# Nanobody recognition of a putative B3-domain transcription factor

The target is a putative transcription factor of the B3-domain family, from Rosoideae.

Target sequence: MARSVPVPAFFQVLVGDFSEKLKMPTAFVNHFNGSALCKLRGPSGKCWDVILEEENNDIFFHKGWNKFVNDNSLEEGHILVFNYDGNSWFNATIYDNSACEMDMEAAKTKRSTGGLDGQRRDYVMPGETIIRIIEFKSEHLCFKRTMEKHRLYQLSIPIIIAKAKGLISKKTIELRDPSNRSWPIKVTRMGDGRLLMNKGWRACSKWNQIKKGHTIVFEFVKGHVKLHIVRDEGCEVILTGPNVVD

Starting nanobody, numbered sequentially along the chain: QVQLVESGGGLVQAGGSLRLSCAASGRTSSIWGMGWFRQAPGKEREFVAAIGWKLGNTYYADSVKGRFTISRDNAKNTVYLQMNSLKPEDTAVYYCAATEGDVKTLPRGSEDNYWGQGTQVTVSS

Computed backbone of the complex, before any changes:
Amino acid sequence: MARSVPVPAFFQVLVGDFSEKLKMPTAFVNHFNGSALCKLRGPSGKCWDVILEEENNDIFFHKGWNKFVNDNSLEEGHILVFNYDGNSWFNATIYDNSACEMDMEAAKTKRSTGGLDGQRRDYVMPGETIIRIIEFKSEHLCFKRTMEKHRLYQLSIPIIIAKAKGLISKKTIELRDPSNRSWPIKVTRMGDGRLLMNKGWRACSKWNQIKKGHTIVFEFVKGHVKLHIVRDEGCEVILTGPNVVD
Amino acid sequence: QVQLVESGGGLVQAGGSLRLSCAASGRTSSIWGMGWFRQAPGKEREFVAAIGWKLGNTYYADSVKGRFTISRDNAKNTVYLQMNSLKPEDTAVYYCAATEGDVKTLPRGSEDNYWGQGTQVTVSS
Repeated sequence: MARSVPVPAFFQVLVGDFSEKLKMPTAFVNHFNGSALCKLRGPSGKCWDVILEEENNDIFFHKGWNKFVNDNSLEEGHILVFNYDGNSWFNATIYDNSACEMDMEAAKTKRSTGGLDGQRRDYVMPGETIIRIIEFKSEHLCFKRTMEKHRLYQLSIPIIIAKAKGLISKKTIELRDPSNRSWPIKVTRMGDGRLLMNKGWRACSKWNQIKKGHTIVFEFVKGHVKLHIVRDEGCEVILTGPNVVD
Repeated sequence: QVQLVESGGGLVQAGGSLRLSCAASGRTSSIWGMGWFRQAPGKEREFVAAIGWKLGNTYYADSVKGRFTISRDNAKNTVYLQMNSLKPEDTAVYYCAATEGDVKTLPRGSEDNYWGQGTQVTVSS
């Protein structure tokens, strides 16, 4: 039976000599068949390259880890939750010594303007998998898509949005990714009235490293479509607002 | 017990290519690394290449760097050795090896590794 598998997660409490390397829990390692080169995405949306290394049948975040520690001001007693995307990406959530989630000051990194725009709720259960719900609230027309193989190459816009935004007569639309980069996308009318994004979409998705299992929220603002990328496959994205479309 | 079966050996002219395969069976869940050694007549067995089973990290003997590529298919419990630009001095029996220890220790050629029976590679000039 084919079904969506939750993205595996683990946490670590930062204790002792954590600044040079961090051990991956043995239970997670037993199911891990990834690449030595991985990417960590922090709370700000910024990414770090980290190389995993084996030592005595353990796996560590090692080369590049120290920079992640320093750039995120990690301290002893902080708790990190890692959500693995299955494609050598880890999404890190940081809880400080007050046991509250640190939402690293995104305004300090101007290049992080395109992260998820919405209210975030994280639940940490003792000895249990973390349940993450991201609520995206918008006054604009929006819809979401969970990415599958074919959606990396082309993706449809719902009929309701195509009509409401007057897109049926247009040959191109402008997408803006989380870094506010503009992407001209060719749209083609399908036989059933939906619009298909094709030429340009693959370039945008490759540049943004959009992969199977990611959830993309398309928010139709004045003049363009704003992309919000939720890379955490273990999150449930909930759209709220007067103009949400499935 | 882990059992290793090599295949893909044969006769090839210098400058040619061969691809070796090694399939692991048995208690394969304990494998942390696999690799290849070779032994020419009258010489000691020497390390050729290794790959980590968890991370895919690779290690090569200096004599084969740039010409040989080791790869894995974890779903099939199989490791491959793509050998390009073959030279007469590559002529040897090639052995597959597997370790339950750190893959970095595989080049030591420990008798405690699991070993295959070998496949002959002959490179003619």

All structures here are computed, not measured, as is every judgment of whether a mutation strengthens, weakens or preserves binding.

## Glycine 56 to lysine

The glycine 56 to lysine variant is predicted to be a weaker binder than the baseline, which is the starting nanobody. Neither molecule settles reliably on the target, so contacts cannot explain the difference. The baseline keeps glycine at this CDR2 position.

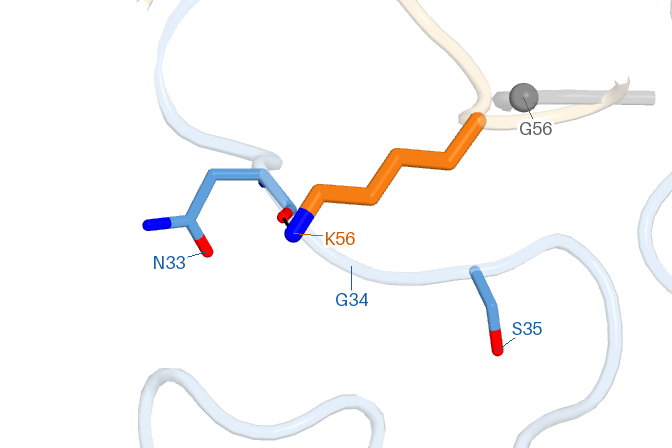
Glycine 56 to lysine near target Asn33, Gly34 and Ser35, with the old residue in gray, the new in orange and the target's in blue. In every panel, a dashed line is a polar contact in that particular model; a bond that most other predictions lack is treated as absent in the text.

## Glycine 56 to proline

Predicted engagement of the target wanes with glycine 56 to proline, and the placement remains uncertain. Glycine can adopt backbone angles unfavorable to other residues, and a need for that freedom could account for the results with both lysine and proline. Gly56 stays.

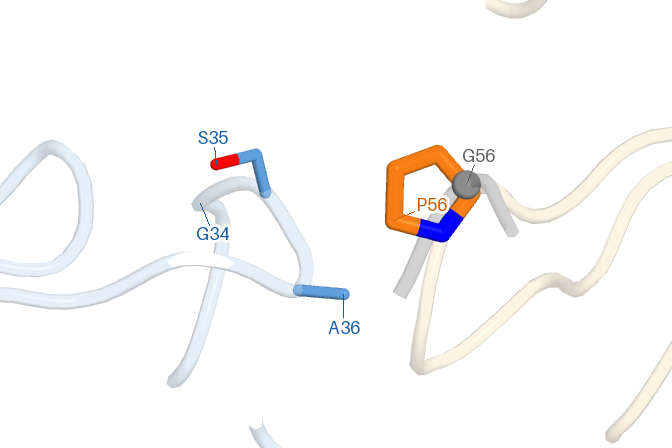
Glycine 56 to proline, shown with target Gly34, Ser35 and Ala36.

## Valine 103 to isoleucine

If valine 103 to isoleucine is tested, it is expected to come out level with the baseline. The new CDR3 residue hydrogen-bonds to target Glu54 through its backbone, while the baseline offers no dependable structure for comparison. That bond makes no direct use of isoleucine's extra carbon, and the mutation is not kept.

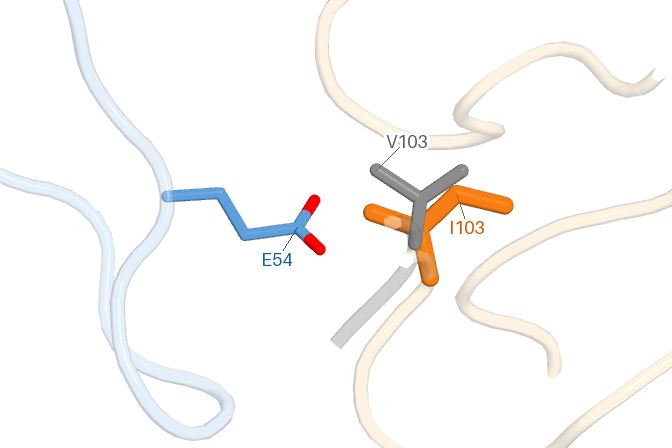
Valine 103 to isoleucine beside target Glu54.

## Tryptophan 32 to phenylalanine

The tryptophan 32 to phenylalanine variant is modelled as a weaker binder than the baseline. This CDR1 position stays aromatic but loses ring area and the indole NH. With neither complex well defined, it is unclear which loss matters. Trp32 is retained.

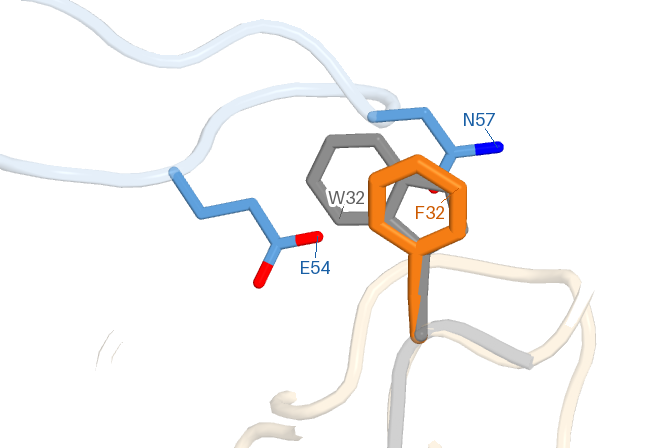
Tryptophan 32 to phenylalanine with target Glu54 and Asn57, the old binder superimposed on the new pose.

## Leucine 55 to glycine

Computed engagement falls with leucine 55 to glycine. The mutation strips a hydrophobic side chain from CDR2 and loosens the backbone. Either could be costly, but no trustworthy contacts are available before or after. The baseline keeps Leu55.

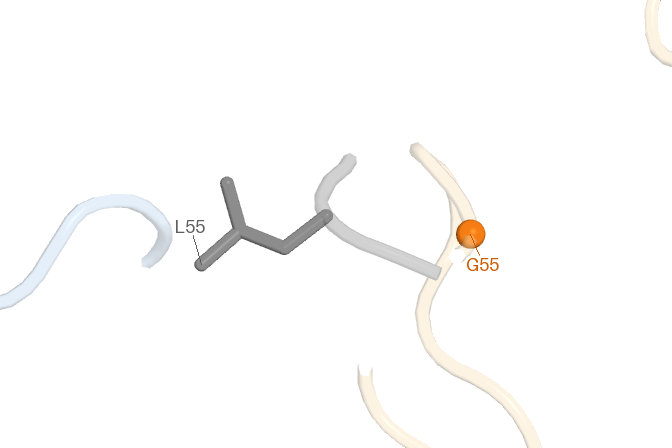
Leucine 55 to glycine, the old binder superimposed on the new pose, with no target residue near enough to draw.

## Threonine 58 to tyrosine

Threonine 58 to tyrosine is predicted to come out ahead of the baseline. The nanobody now finds a definable position on the target, yet Tyr58, in CDR2, makes no consistent contact with it. The benefit may be indirect, perhaps through the shape of the loop. This variant becomes the baseline.

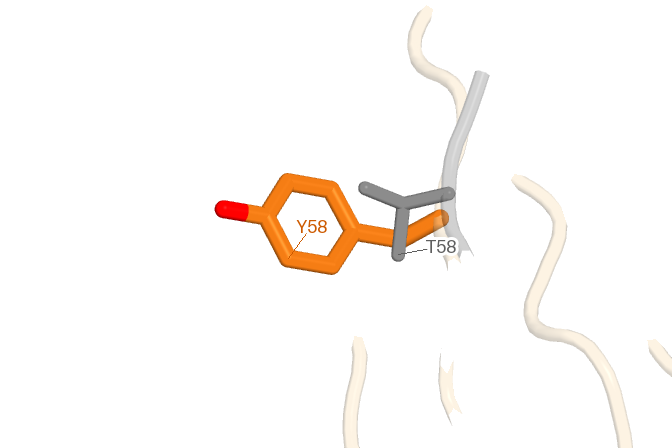
Threonine 58 to tyrosine, with no target residue within drawing range.

## Glycine 101 to arginine

The glycine 101 to arginine variant is a stronger binder than the baseline in the prediction. Both residues only graze target Asn57, so direct contact does little to explain the gain. The nanobody does change position, and its neighboring CDR3 residue Asp102 comes to rest against target Glu55. Replacing a flexible glycine may favor this arrangement of the loop. Arg101 joins Tyr58 in the baseline.

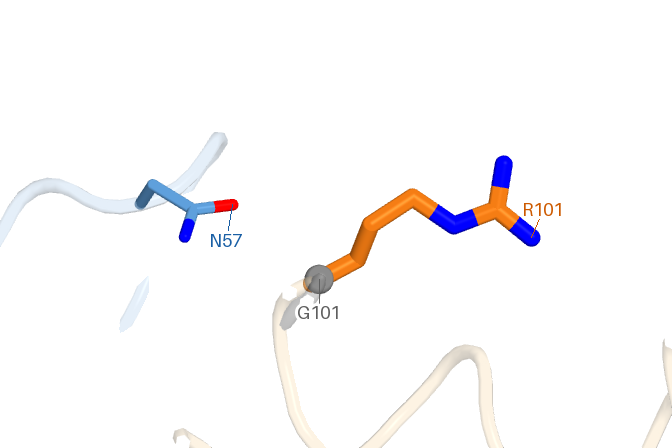
Glycine 101 to arginine near target Asn57, the old binder overlaid on the new pose.

## Leucine 55 to arginine

Modelled engagement drops sharply with leucine 55 to arginine. In the current baseline, the nanobody's Leu55 nestles among target Phe32, Ala36, Leu52, Glu53, Glu54 and Ile59, and forms a main-chain hydrogen bond with Ala36. With arginine, the complex is no longer well defined.

The nearby glutamates might seem to invite a positive charge, but much of this site is nonpolar. It probably needs a hydrophobic filling, which neither arginine nor the earlier glycine supplies. Leu55 stays.

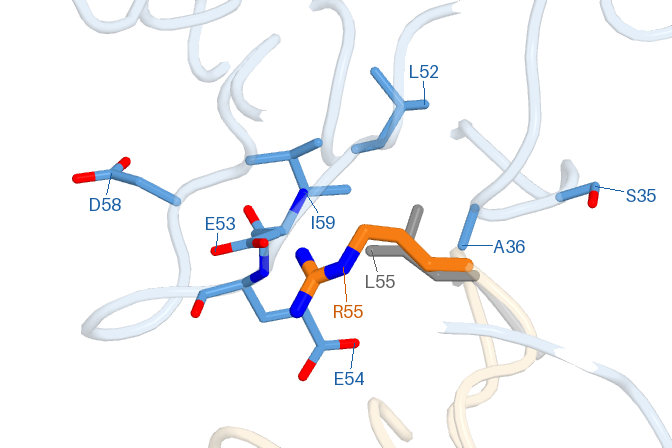
Leucine 55 to arginine among target Ala36, Leu52, Glu53, Glu54 and Ile59, the variant overlaid on the earlier design's pose.

## Lysine 54 to methionine

If lysine 54 to methionine is tested, it is expected to fall far behind the baseline. The nanobody's Lys54, in CDR2, donates hydrogen bonds to the backbone of target Val29 and Asn30, both in a helix. It also lies against target Ile59 and pairs its main chain with that of Gly34.

The methionine variant has no reliable placement. Methionine offers a similarly long, flexible chain without the terminal ammonium group, which suggests that nonpolar contact alone is insufficient. The mutation is dropped.

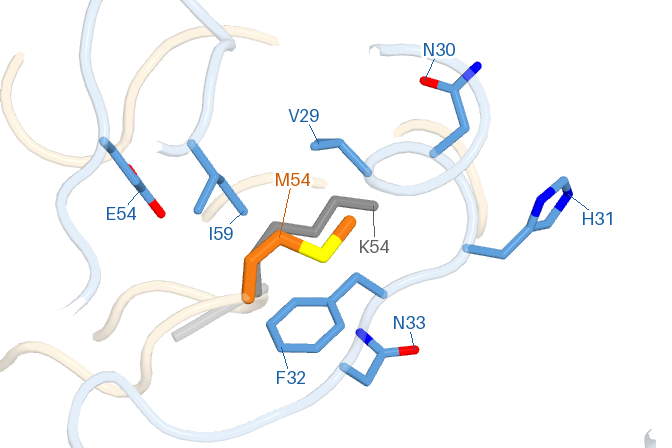
Lysine 54 to methionine with target Val29, Asn30 and Ile59, the variant overlaid on the earlier design's pose.

## Lysine 54 to asparagine

The lysine 54 to asparagine variant is predicted to be a much weaker binder than the baseline, and it too loses a defined position. Asparagine can donate hydrogen bonds, but it is neutral and probably too short to reach the carbonyls of target Val29 and Asn30. Together with methionine, it suggests a need for both length and a charged donor at the tip. Lys54 remains.

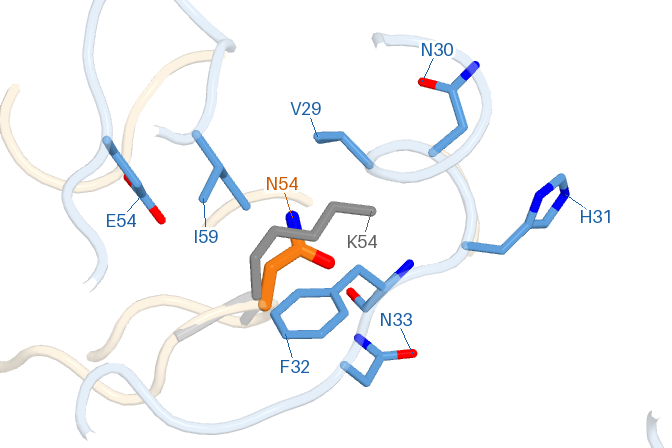
Lysine 54 to asparagine with target Val29, Asn30 and Ile59, the variant superimposed on the earlier design's pose.

## Asparagine 57 to aspartate

Predicted engagement intensifies greatly with asparagine 57 to aspartate. The nanobody's Asn57, in CDR2, only brushes target Glu54. Aspartate is almost the same shape, but it lies against target Arg132 and forms a salt bridge with it. That attraction appears to outweigh the nearness of the negatively charged Glu54.

The nanobody also repositions. Its Tyr58 now rests on target Ile133 and forms a main-chain hydrogen bond with that strand residue. Framework Phe47 meets target Ile130, while the nanobody's Asn74 leaves target Asn33. The gain plausibly reflects both the ion pair and these new contacts. Asp57 is carried into the baseline with Tyr58 and Arg101.

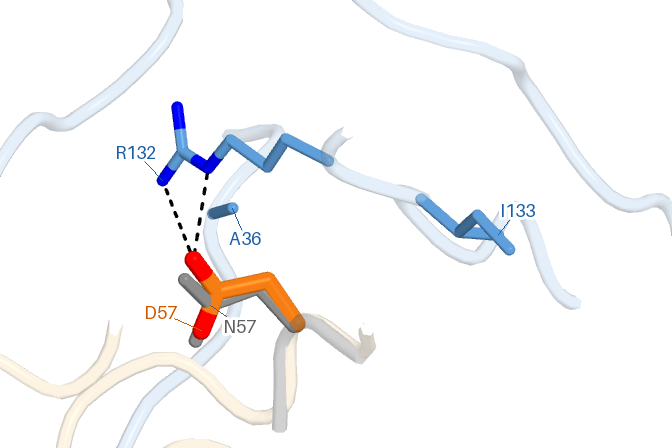
Asparagine 57 to aspartate with target Ala36, Arg132 and Ile133, the old binder superimposed on the new pose.

## Aspartate 102 to threonine

Aspartate 102 to threonine is expected to come out behind the baseline. The nanobody's Asp102 sits against target Glu54, Glu55 and Asn56, and hydrogen-bonds to the backbone of Glu55, Asn56 and Asn57. Threonine removes the charge repulsion with Glu54 and hydrogen-bonds to it, but gives up that backbone network. A carboxylate is well suited to gathering the NH groups of a turn, which probably explains the preference.

Elsewhere, nanobody Tyr59 gains a hydrogen bond to target Arg132, and Tyr60 and Asp62 gain main-chain bonds to target Ile131 and Thr129. Against this, nanobody Trp32, Tyr59 and Arg108 lose their respective contacts with target Asp58 and Ile131 and hydrogen bond to Tyr123. Asp102 is retained.

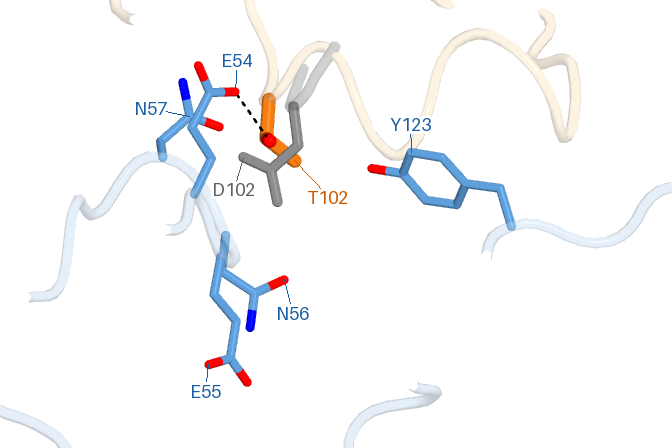
Aspartate 102 to threonine with target Glu54, Glu55, Asn56, Asn57 and Tyr123.

## Lysine 104 to histidine

The lysine 104 to histidine variant is about the same as the baseline in predicted binding. Both CDR3 residues hydrogen-bond to the backbone of target Glu54, though only lysine leans on target Tyr123. Nanobody Tyr58 picks up a contact with target Ile238, while Tyr59 loses one with Ile131. The preserved hydrogen bond may be what counts most here. The baseline keeps Lys104.

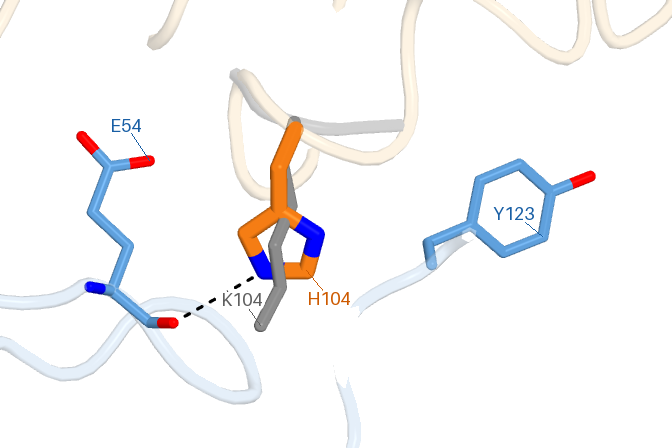
Lysine 104 to histidine with target Glu54 and Tyr123.

## Valine 103 to tyrosine

Computed engagement wanes steeply with valine 103 to tyrosine. The backbone of the nanobody's Val103 hydrogen-bonds to target Glu54, whereas tyrosine makes only glancing contact. The disturbance extends to CDR2, where Asp57 loses its close fit against target Arg132 and moves away from Glu54, and Tyr59 parts from target Ile131.

Isoleucine, tolerated in the starting nanobody, shares valine's compact, β-branched form. The large aromatic ring probably cannot be accommodated without displacing the loop. Val103 stays.

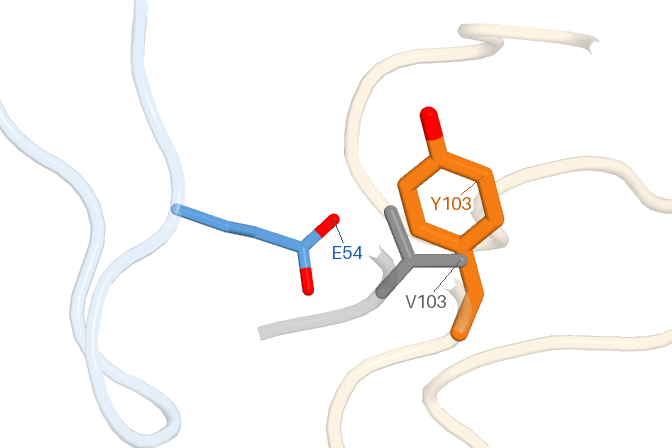
Valine 103 to tyrosine next to target Glu54.

## Tyrosine 59 to phenylalanine

If tyrosine 59 to phenylalanine is tested, it is predicted to trail the baseline. The nanobody's Tyr59, in CDR2, lies along target Ile130, Ile131 and Arg132, and phenylalanine keeps only Ile130 and Arg132. Nanobody Tyr60 and Asp62 gain main-chain bonds to target Ile131 and Thr129, with Asp62 also resting on Thr129. However, Trp32 and Pro107 part from target Asp58 and Met125, and Arg108 loses its hydrogen bond to target Tyr123.

The missing hydroxyl has no identified hydrogen bond to the target, so its role is uncertain, though it may help set the ring's position. Tyr59 is kept.

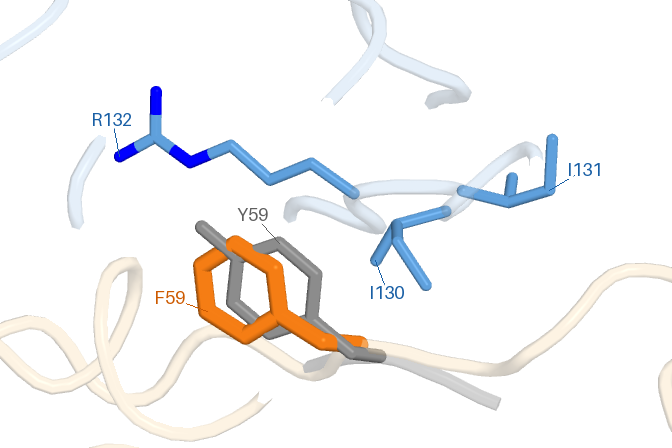
Tyrosine 59 to phenylalanine with target Ile130, Ile131 and Arg132.

## The resulting design

The best design combines threonine 58 to tyrosine, glycine 101 to arginine and asparagine 57 to aspartate. It is predicted to bind far better than the starting nanobody, and its interface is modelled with confidence.

Final sequence: QVQLVESGGGLVQAGGSLRLSCAASGRTSSIWGMGWFRQAPGKEREFVAAIGWKLGDYYYADSVKGRFTISRDNAKNTVYLQMNSLKPEDTAVYYCAATERDVKTLPRGSEDNYWGQGTQVTVSS

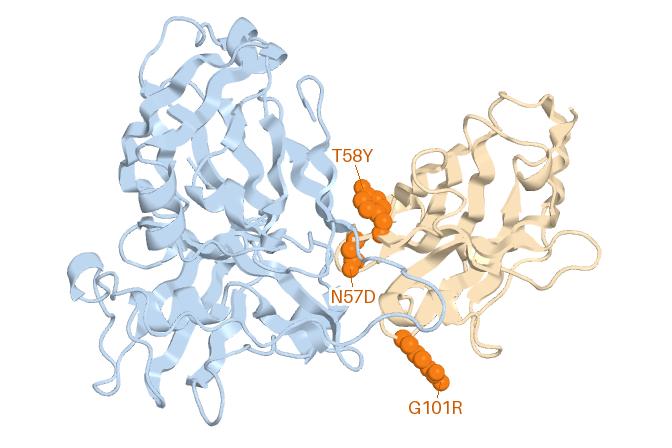
The final complex, with the target in pale blue, the nanobody in pale orange and side chains that differ from the start as orange spheres.

## What the predictions favor against this target

The predictions favor an interface anchored by CDR2. Nanobody position 54 calls for lysine to reach the backbone of target Val29 and Asn30. Position 55 calls for a hydrophobic side chain such as leucine among target Phe32, Ala36, Leu52 and Ile59, and position 57 for aspartate opposite target Arg132. Tyrosines at 58 and 59 follow the target's Ile130 to Ile133 segment, while glycine is preferred at 56.

In CDR1, tryptophan is favored at 32, where it spans target Val29, Glu54, Asn57, Asp58 and Ile59. CDR3 grips the target's Glu54 to Asn57 stretch and does best with arginine at 101, aspartate at 102, a compact branched residue at 103 and a hydrogen-bond donor at 104. Untested supporting contacts include nanobody Phe47 on target Ile130, Lys65 paired with target Glu236, and Pro107 and Arg108 against target Met125 and Tyr123.

The changes to avoid are removing the charged tip at 54, emptying or charging the site at 55, substituting glycine 56, putting a bulky ring at 103, and trimming the aromatics at 32 and 59. Nearby charge alone is a poor guide: the models favor aspartates at 57 and 102 despite target Glu54, apparently because each has a well-placed partner of its own.